Designing a minibinder against a Pseudomonadota mobilization protein

The surface we are looking at belongs to a mobilization protein from Pseudomonadota. It is a largely hydrophobic patch, formed by two helical stretches and the loop between them, with charged residues at its rim. A 66-residue minibinder covers it with two helices of its own.

The target sequence: MASEKLTKLEQQQAELQRKQDKIKAKIRAIKSKEQAEKRKKATHYKVLLGSFALRSFIDCGELPLVSAEQLRKFINDDKKFDELKSFIDDEIKKGKS

The starting binder: QRRYSAAQRIEVAEMLRPYQRARRAIYERIRRALASGGSSSEEVIKLRLLLEFIDDYFDYYLRNAQ

Every structure and outcome here is computed, with binding judged from modelled interfaces and never measured. Each round mutates the incumbent, our best design so far, and is compared with it. Mutations are always in the binder.

Round 1. We begin in the first helix with Y19->W and R21->M. The tyrosine grazes target L54, and the arginine rests against target F57. Together, the mutations are predicted to weaken binding sharply. The model no longer places the binder with confidence, so we cannot tell whether the larger ring or the lost charge matters more.

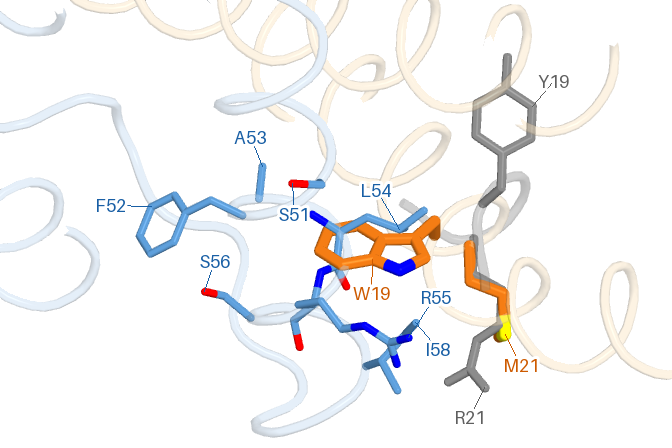
Y19->W and R21->M, overlaid on the earlier pose near target L54, R55 and I58, with old side chains gray, new ones orange and target residues blue. Only one of the repeated predictions is pictured each time, with dashes for its possible hydrogen bonds; some don't hold up in repeat predictions, and the text doesn't count them.

Round 2. Next comes A22->K, at an alanine that also lies against target F57. Predicted binding weakens greatly, and no reliable pose emerges. A spot that holds a methyl group against an aromatic ring probably has little room for a long, charged side chain.

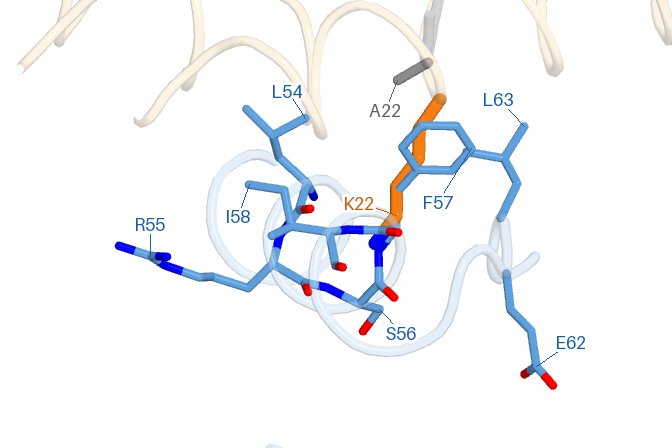
A22->K, overlaid on the earlier pose beside target F57, I58 and L63.

Round 3. In the second helix, binder K46 touches target I92, and we try K46->R. This is predicted to strengthen binding, and the arginine is carried forward. It keeps I92, adds packing against target L65 and hydrogen-bonds to that residue's backbone. Its broad guanidinium group plausibly reaches the loop more readily than lysine's single amine.

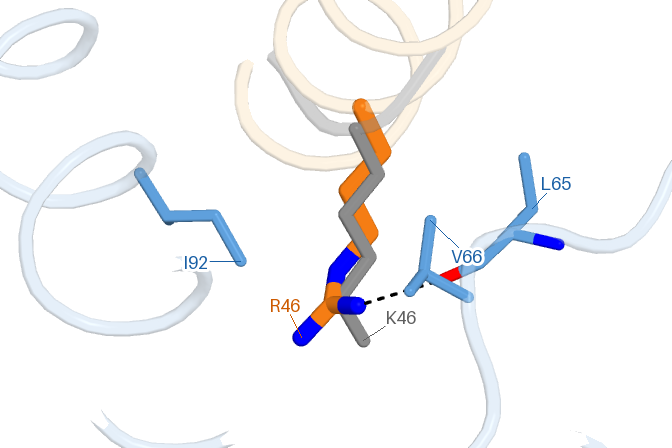
K46->R with target L65, V66 and I92.

Round 4. Binder Y57 spreads across target V47, G50, S51 and L54, and Y57->G removes its side chain. The mutation is predicted to weaken binding severely, leaving the binder's position uncertain. Glycine offers almost nothing to pack with and tends to loosen a helix, and either could contribute.

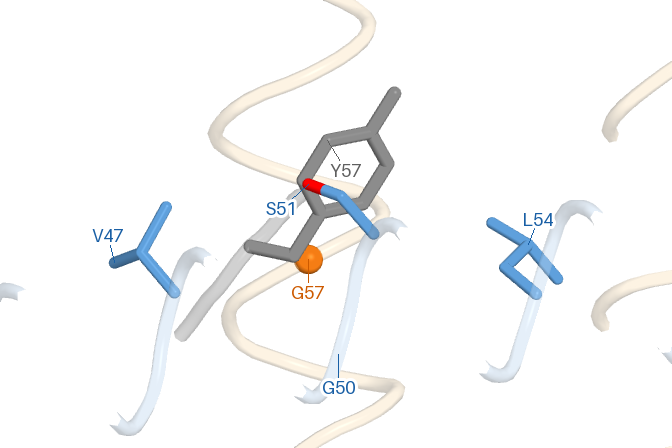
Y57->G with target V47, G50, S51 and L54.

Round 5. One turn back, I54->Q replaces an isoleucine that sits over target G50. We see a large drop in predicted binding and no dependable complex. Glycine leaves the target's helix surface open to close approach, and a polar amide may be hard to bury there.

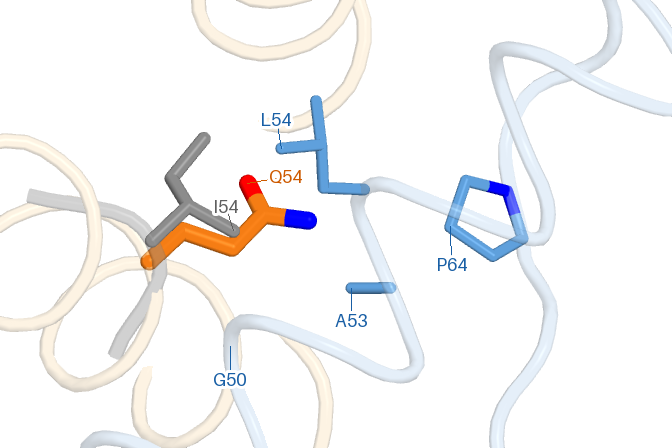
I54->Q near target G50, A53 and L54.

Round 6. Now take D56->A, where the aspartate leans on target K46 without forming a salt bridge. Binding is predicted to strengthen, so the alanine joins the incumbent. It still touches that lysine, and the contact alone does not explain the gain. Alanine's greater preference for helices, or its lower cost of shedding water, may be responsible.

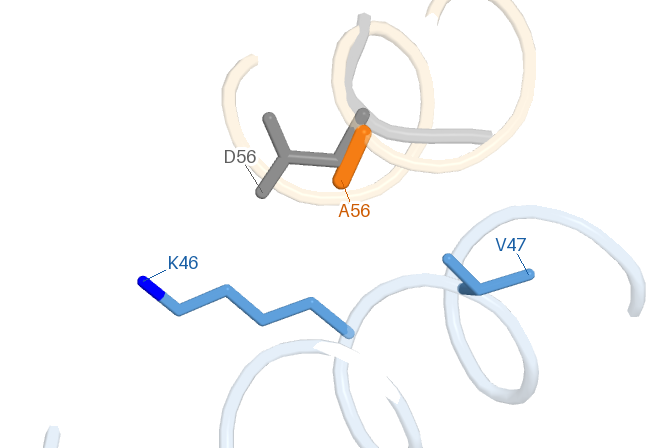
D56->A beside target K46 and V47.

Round 7. L47->P changes a leucine that meets L65 in the target's loop. The model predicts much weaker binding. Proline makes no lasting contact, binder R46 loses a hydrogen bond it has been making to the backbone of target V66, and binder M15 leaves target L54 and I58. Such distant effects suggest that proline distorts the helix and shifts the binder.

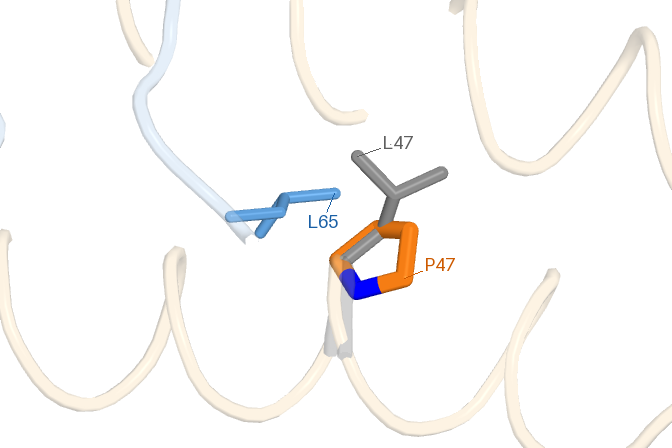
L47->P with target L65.

Round 8. We pair R21->F, at the contact with target F57, with L49->R, where leucine lies against target E91 and I92. The combination is predicted to weaken binding heavily, and no pose can be trusted. Putting a charge against I92 could be costly despite the neighbouring glutamate, but the change at 21 could equally be the cause.

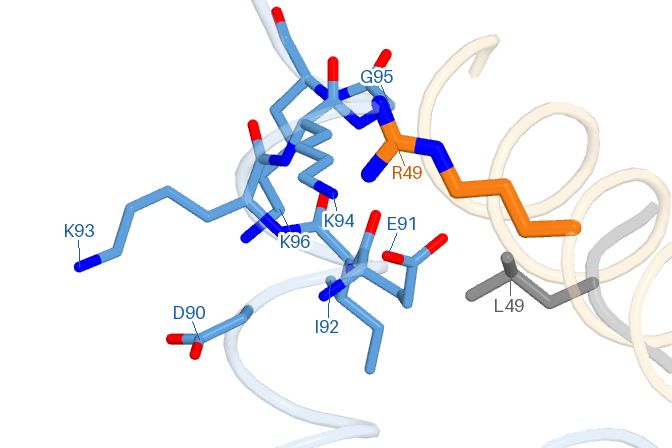
L49->R, overlaid on the earlier pose near target E91, I92 and G95.

Round 9. Here the mutations are I26->L and E52->L. The isoleucine contacts target L63, while the glutamate forms a salt bridge with target K46 and sits close to the like charge of target E91. Predicted binding falls steeply, with no convincing placement. Losing the bridge may outweigh any relief from repulsion, though the altered shape at 26 remains a suspect too.

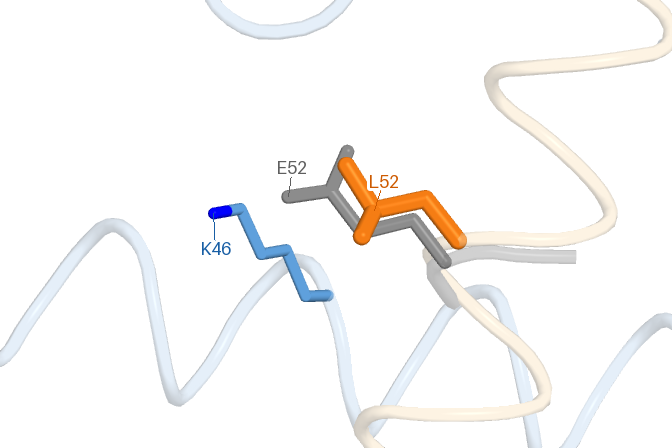
E52->L beside target K46.

Round 10. We return to binder I54, which in the incumbent touches target L54, for I54->H. Histidine is predicted to weaken binding drastically, and the model cannot settle on a complex. Like glutamine, it brings polar atoms and a different shape into what seems a snug, nonpolar space.

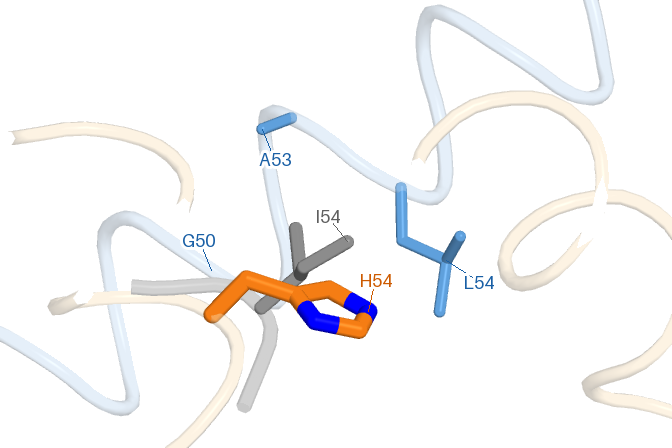
I54->H, overlaid on the earlier pose near target G50, A53 and L54.

Round 11. R29->A removes an arginine that brushes target L63 and L65, while L50->M replaces a leucine nestled against target A53, L63 and P64. Predicted binding is essentially unchanged, and the incumbent stays. Alanine just reaches L63, and methionine keeps A53 and P64 while trading L63 for V66. One hydrophobic fit appears to substitute for another.

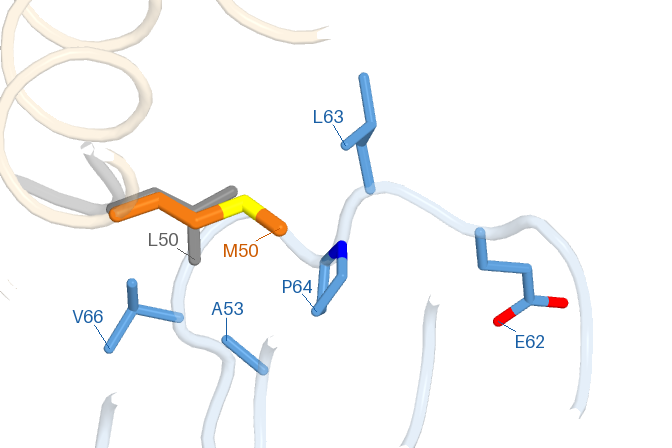
L50->M among target A53, L63, P64 and V66.

Round 12. L50->V shortens that same leucine, on its own this time, where it meets target A53, L63 and P64. The prediction is for about the same binding, so we keep leucine. Valine contacts target L65 instead. This part of the loop seems to accept several nonpolar shapes.

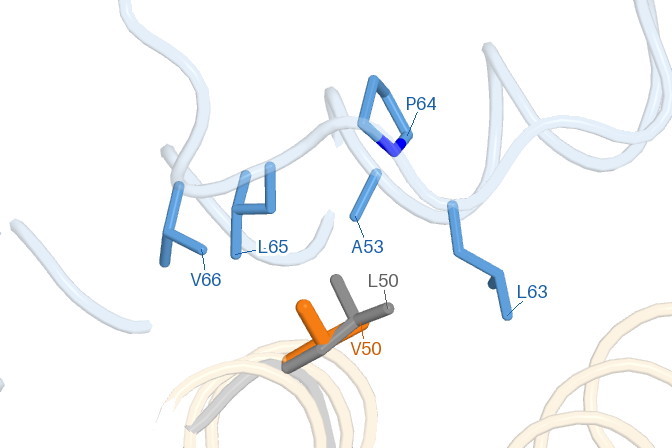
L50->V with target A53, L63, P64 and L65.

Round 13. Now we combine R46->K with Y57->A. The arginine hydrogen-bonds to the backbone of target L65 and V66 and packs against V66 and I92; the tyrosine covers target V47, G50, S51 and L54. Predicted binding holds roughly level, and neither mutation is kept. Lysine touches L65 and I92 without the hydrogen bonds, and alanine retains V47 and G50. Elsewhere, binder Y19 settles against target L54 and binder Y61 hydrogen-bonds to target S51. These neighbours may compensate, so the ring at 57 is dispensable in at least this combination.

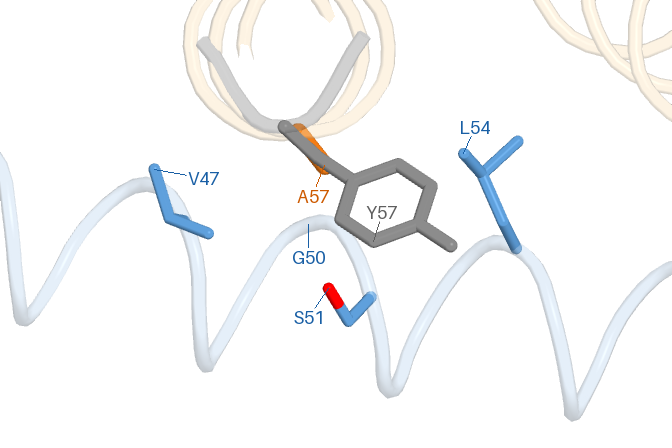
Y57->A with target V47, G50, S51 and L54.

Round 14. P18->Y replaces a first-helix proline touching target I58, and S40->K changes a loop serine with no persistent target contact. The pair is predicted to strengthen binding, and both go forward. Tyrosine keeps the I58 contact, lysine skims target G95, and binder R29 gains a hydrogen bond to the backbone of target L63. Removing proline may let the helix sit better, but we cannot divide the credit between the mutations.

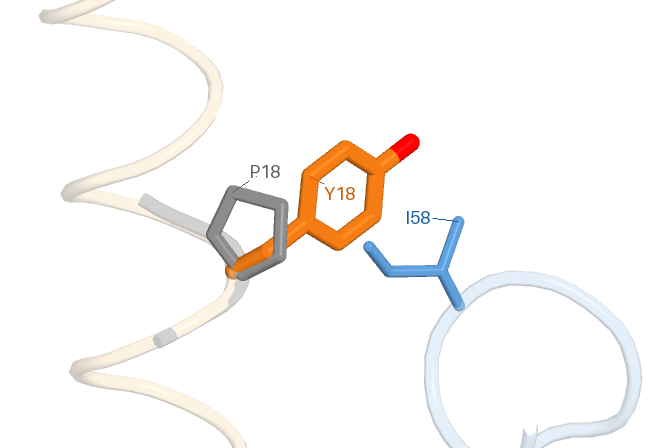
P18->Y against target I58.

Round 15. We try A22->N, facing target F57, together with L49->M, facing target E91 and I92. Much weaker binding is predicted. Methionine keeps both partners and adds target I88, but asparagine holds no stable contact. Binder R21 leaves F57, binder E42 stops packing against target K96, and binder R46 loses its bond to target V66. New contacts, including a salt bridge from binder E11 to target R55, do not make up the difference. Crowding at 22 would agree with round 2, although methionine may contribute.

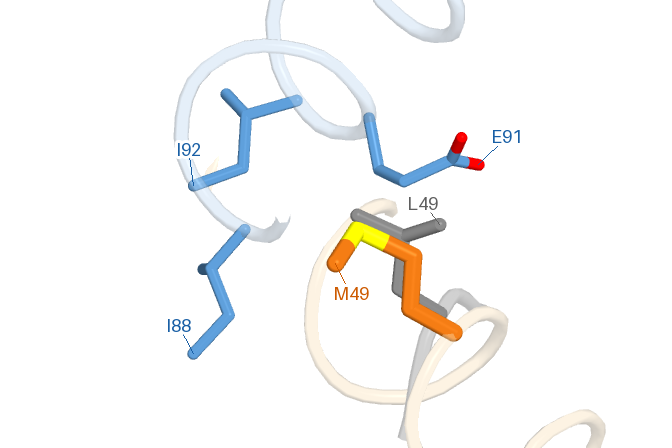
L49->M with target I88, E91 and I92.

Round 16. Binder I54 now lies only lightly against target G50, A53 and L54, and the mutation is I54->Y. It is predicted to weaken binding markedly, with no credible pose. Light contact evidently need not mean spare room: a bulky ring probably holds the helices apart.

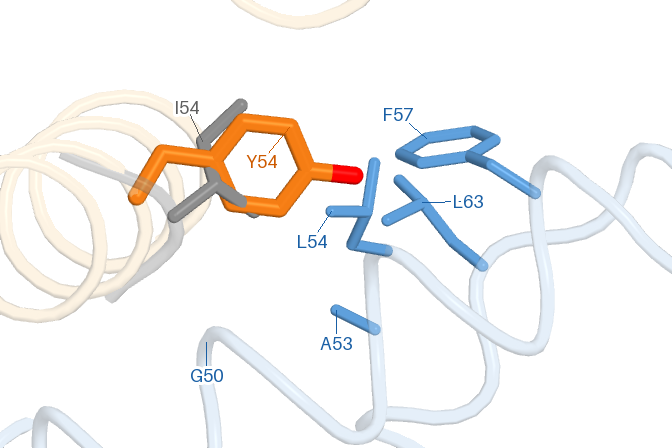
I54->Y near target G50, A53, L54 and F57.

Round 17. M15->L changes a methionine spanning target L54 and I58, and I54->V trims the isoleucine near target G50, A53 and L54. There is no appreciable change in predicted binding, and the incumbent stands. Leucine retains only L54, while valine stays in faint contact with G50 and A53. Valine is compact, nonpolar and branched like isoleucine, which may be why it fits.

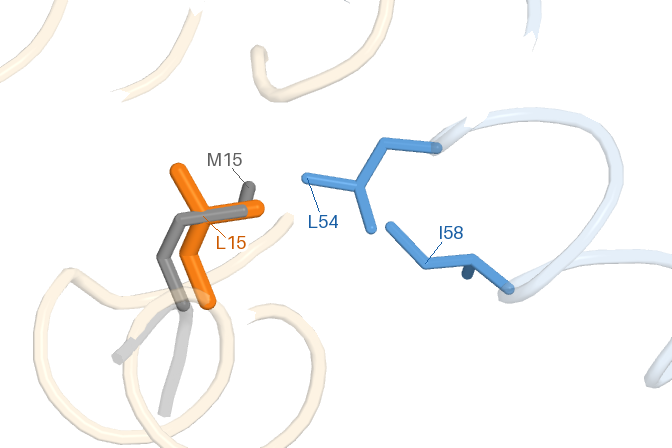
M15->L beside target L54 and I58.

Round 18. We take I54->V again, at the same light contacts, now with S36->A at a first-helix serine that has no regular target partner. Predicted binding stays comparable, and neither is adopted. Alanine also remains off the interface, and valine again grazes target G50 and A53, supporting the idea that a slightly smaller hydrophobe is tolerated.

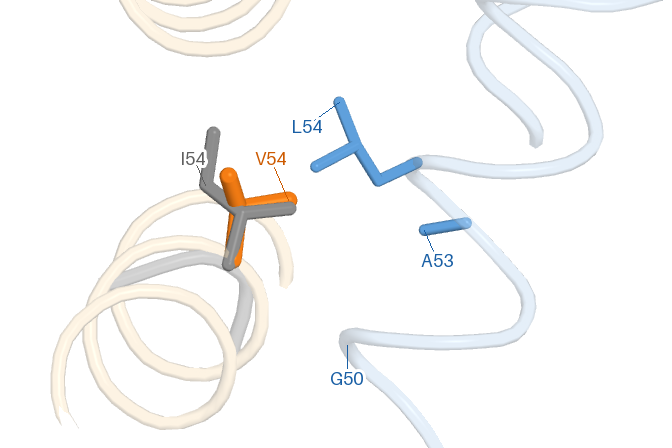
I54->V with target G50, A53 and L54.

Round 19. Y57->V puts a branched side chain where tyrosine covers target V47, G50, S51 and L54. This is predicted to weaken binding, though less than glycine does. Valine touches all four residues, and binder I54 gains packing on target L54, but binder M15 loses target I58. Size alone cannot explain the series, given alanine's result in round 13. Valine and glycine both suit helices less well than alanine, which may be part of the answer.

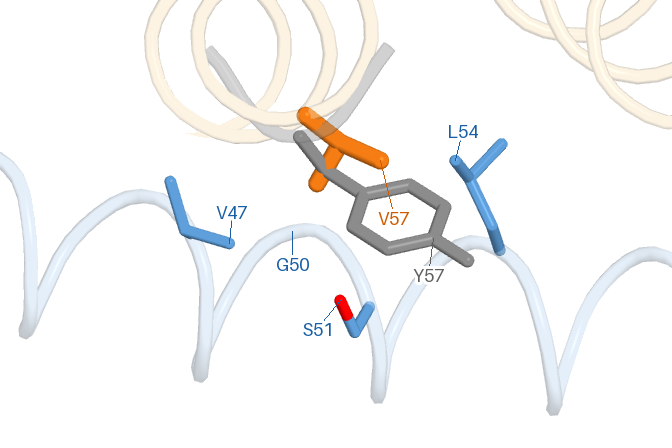
Y57->V with target V47, G50, S51 and L54.

The best design overall is the incumbent from round 14, carrying P18->Y, S40->K, K46->R and D56->A. Its interface is confidently modelled, and it is predicted to bind far more strongly than the starting binder.

The final sequence: QRRYSAAQRIEVAEMLRYYQRARRAIYERIRRALASGGSKSEEVIRLRLLLEFIDAYFDYYLRNAQ

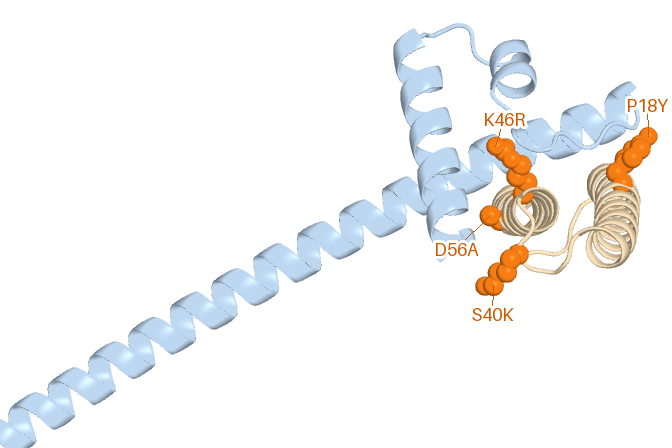
The whole final complex, with the target pale blue, the binder pale orange and side chains that differ from the start as orange spheres.

So what does this target want? The predictions favor broad nonpolar coverage. From the first helix, binder M15 and Y18 cover target I58, and binder R21 and A22 meet target F57. Binder I26, L47 and L50 line the target's loop, with some freedom of shape at 50, while binder I45 and L49 cover target I92. Binder F53 reaches target L49 and F87, and binder Y57 and Y60 cover target V47, though 53 and 60 remain untested.

Close to the target's helix, the predictions favor alanine at binder 22, isoleucine or valine at 54, and alanine over aspartate at 56. Tyrosine is the best-supported choice at 57. Around the edges, arginine at binder 46 is favored for reaching the loop backbone, which binder R29 also bonds to. The final model keeps salt bridges from binder E42 and E52 to target K96 and K46, respectively, although their separate value is unknown.

The predictions argue against lysine at 22, polar or bulky residues at 54, proline at 47, and glycine or valine at 57. Replacements at binder 19, 21, 26, 49 and 52 also call for caution, but their predicted losses all come from paired mutations.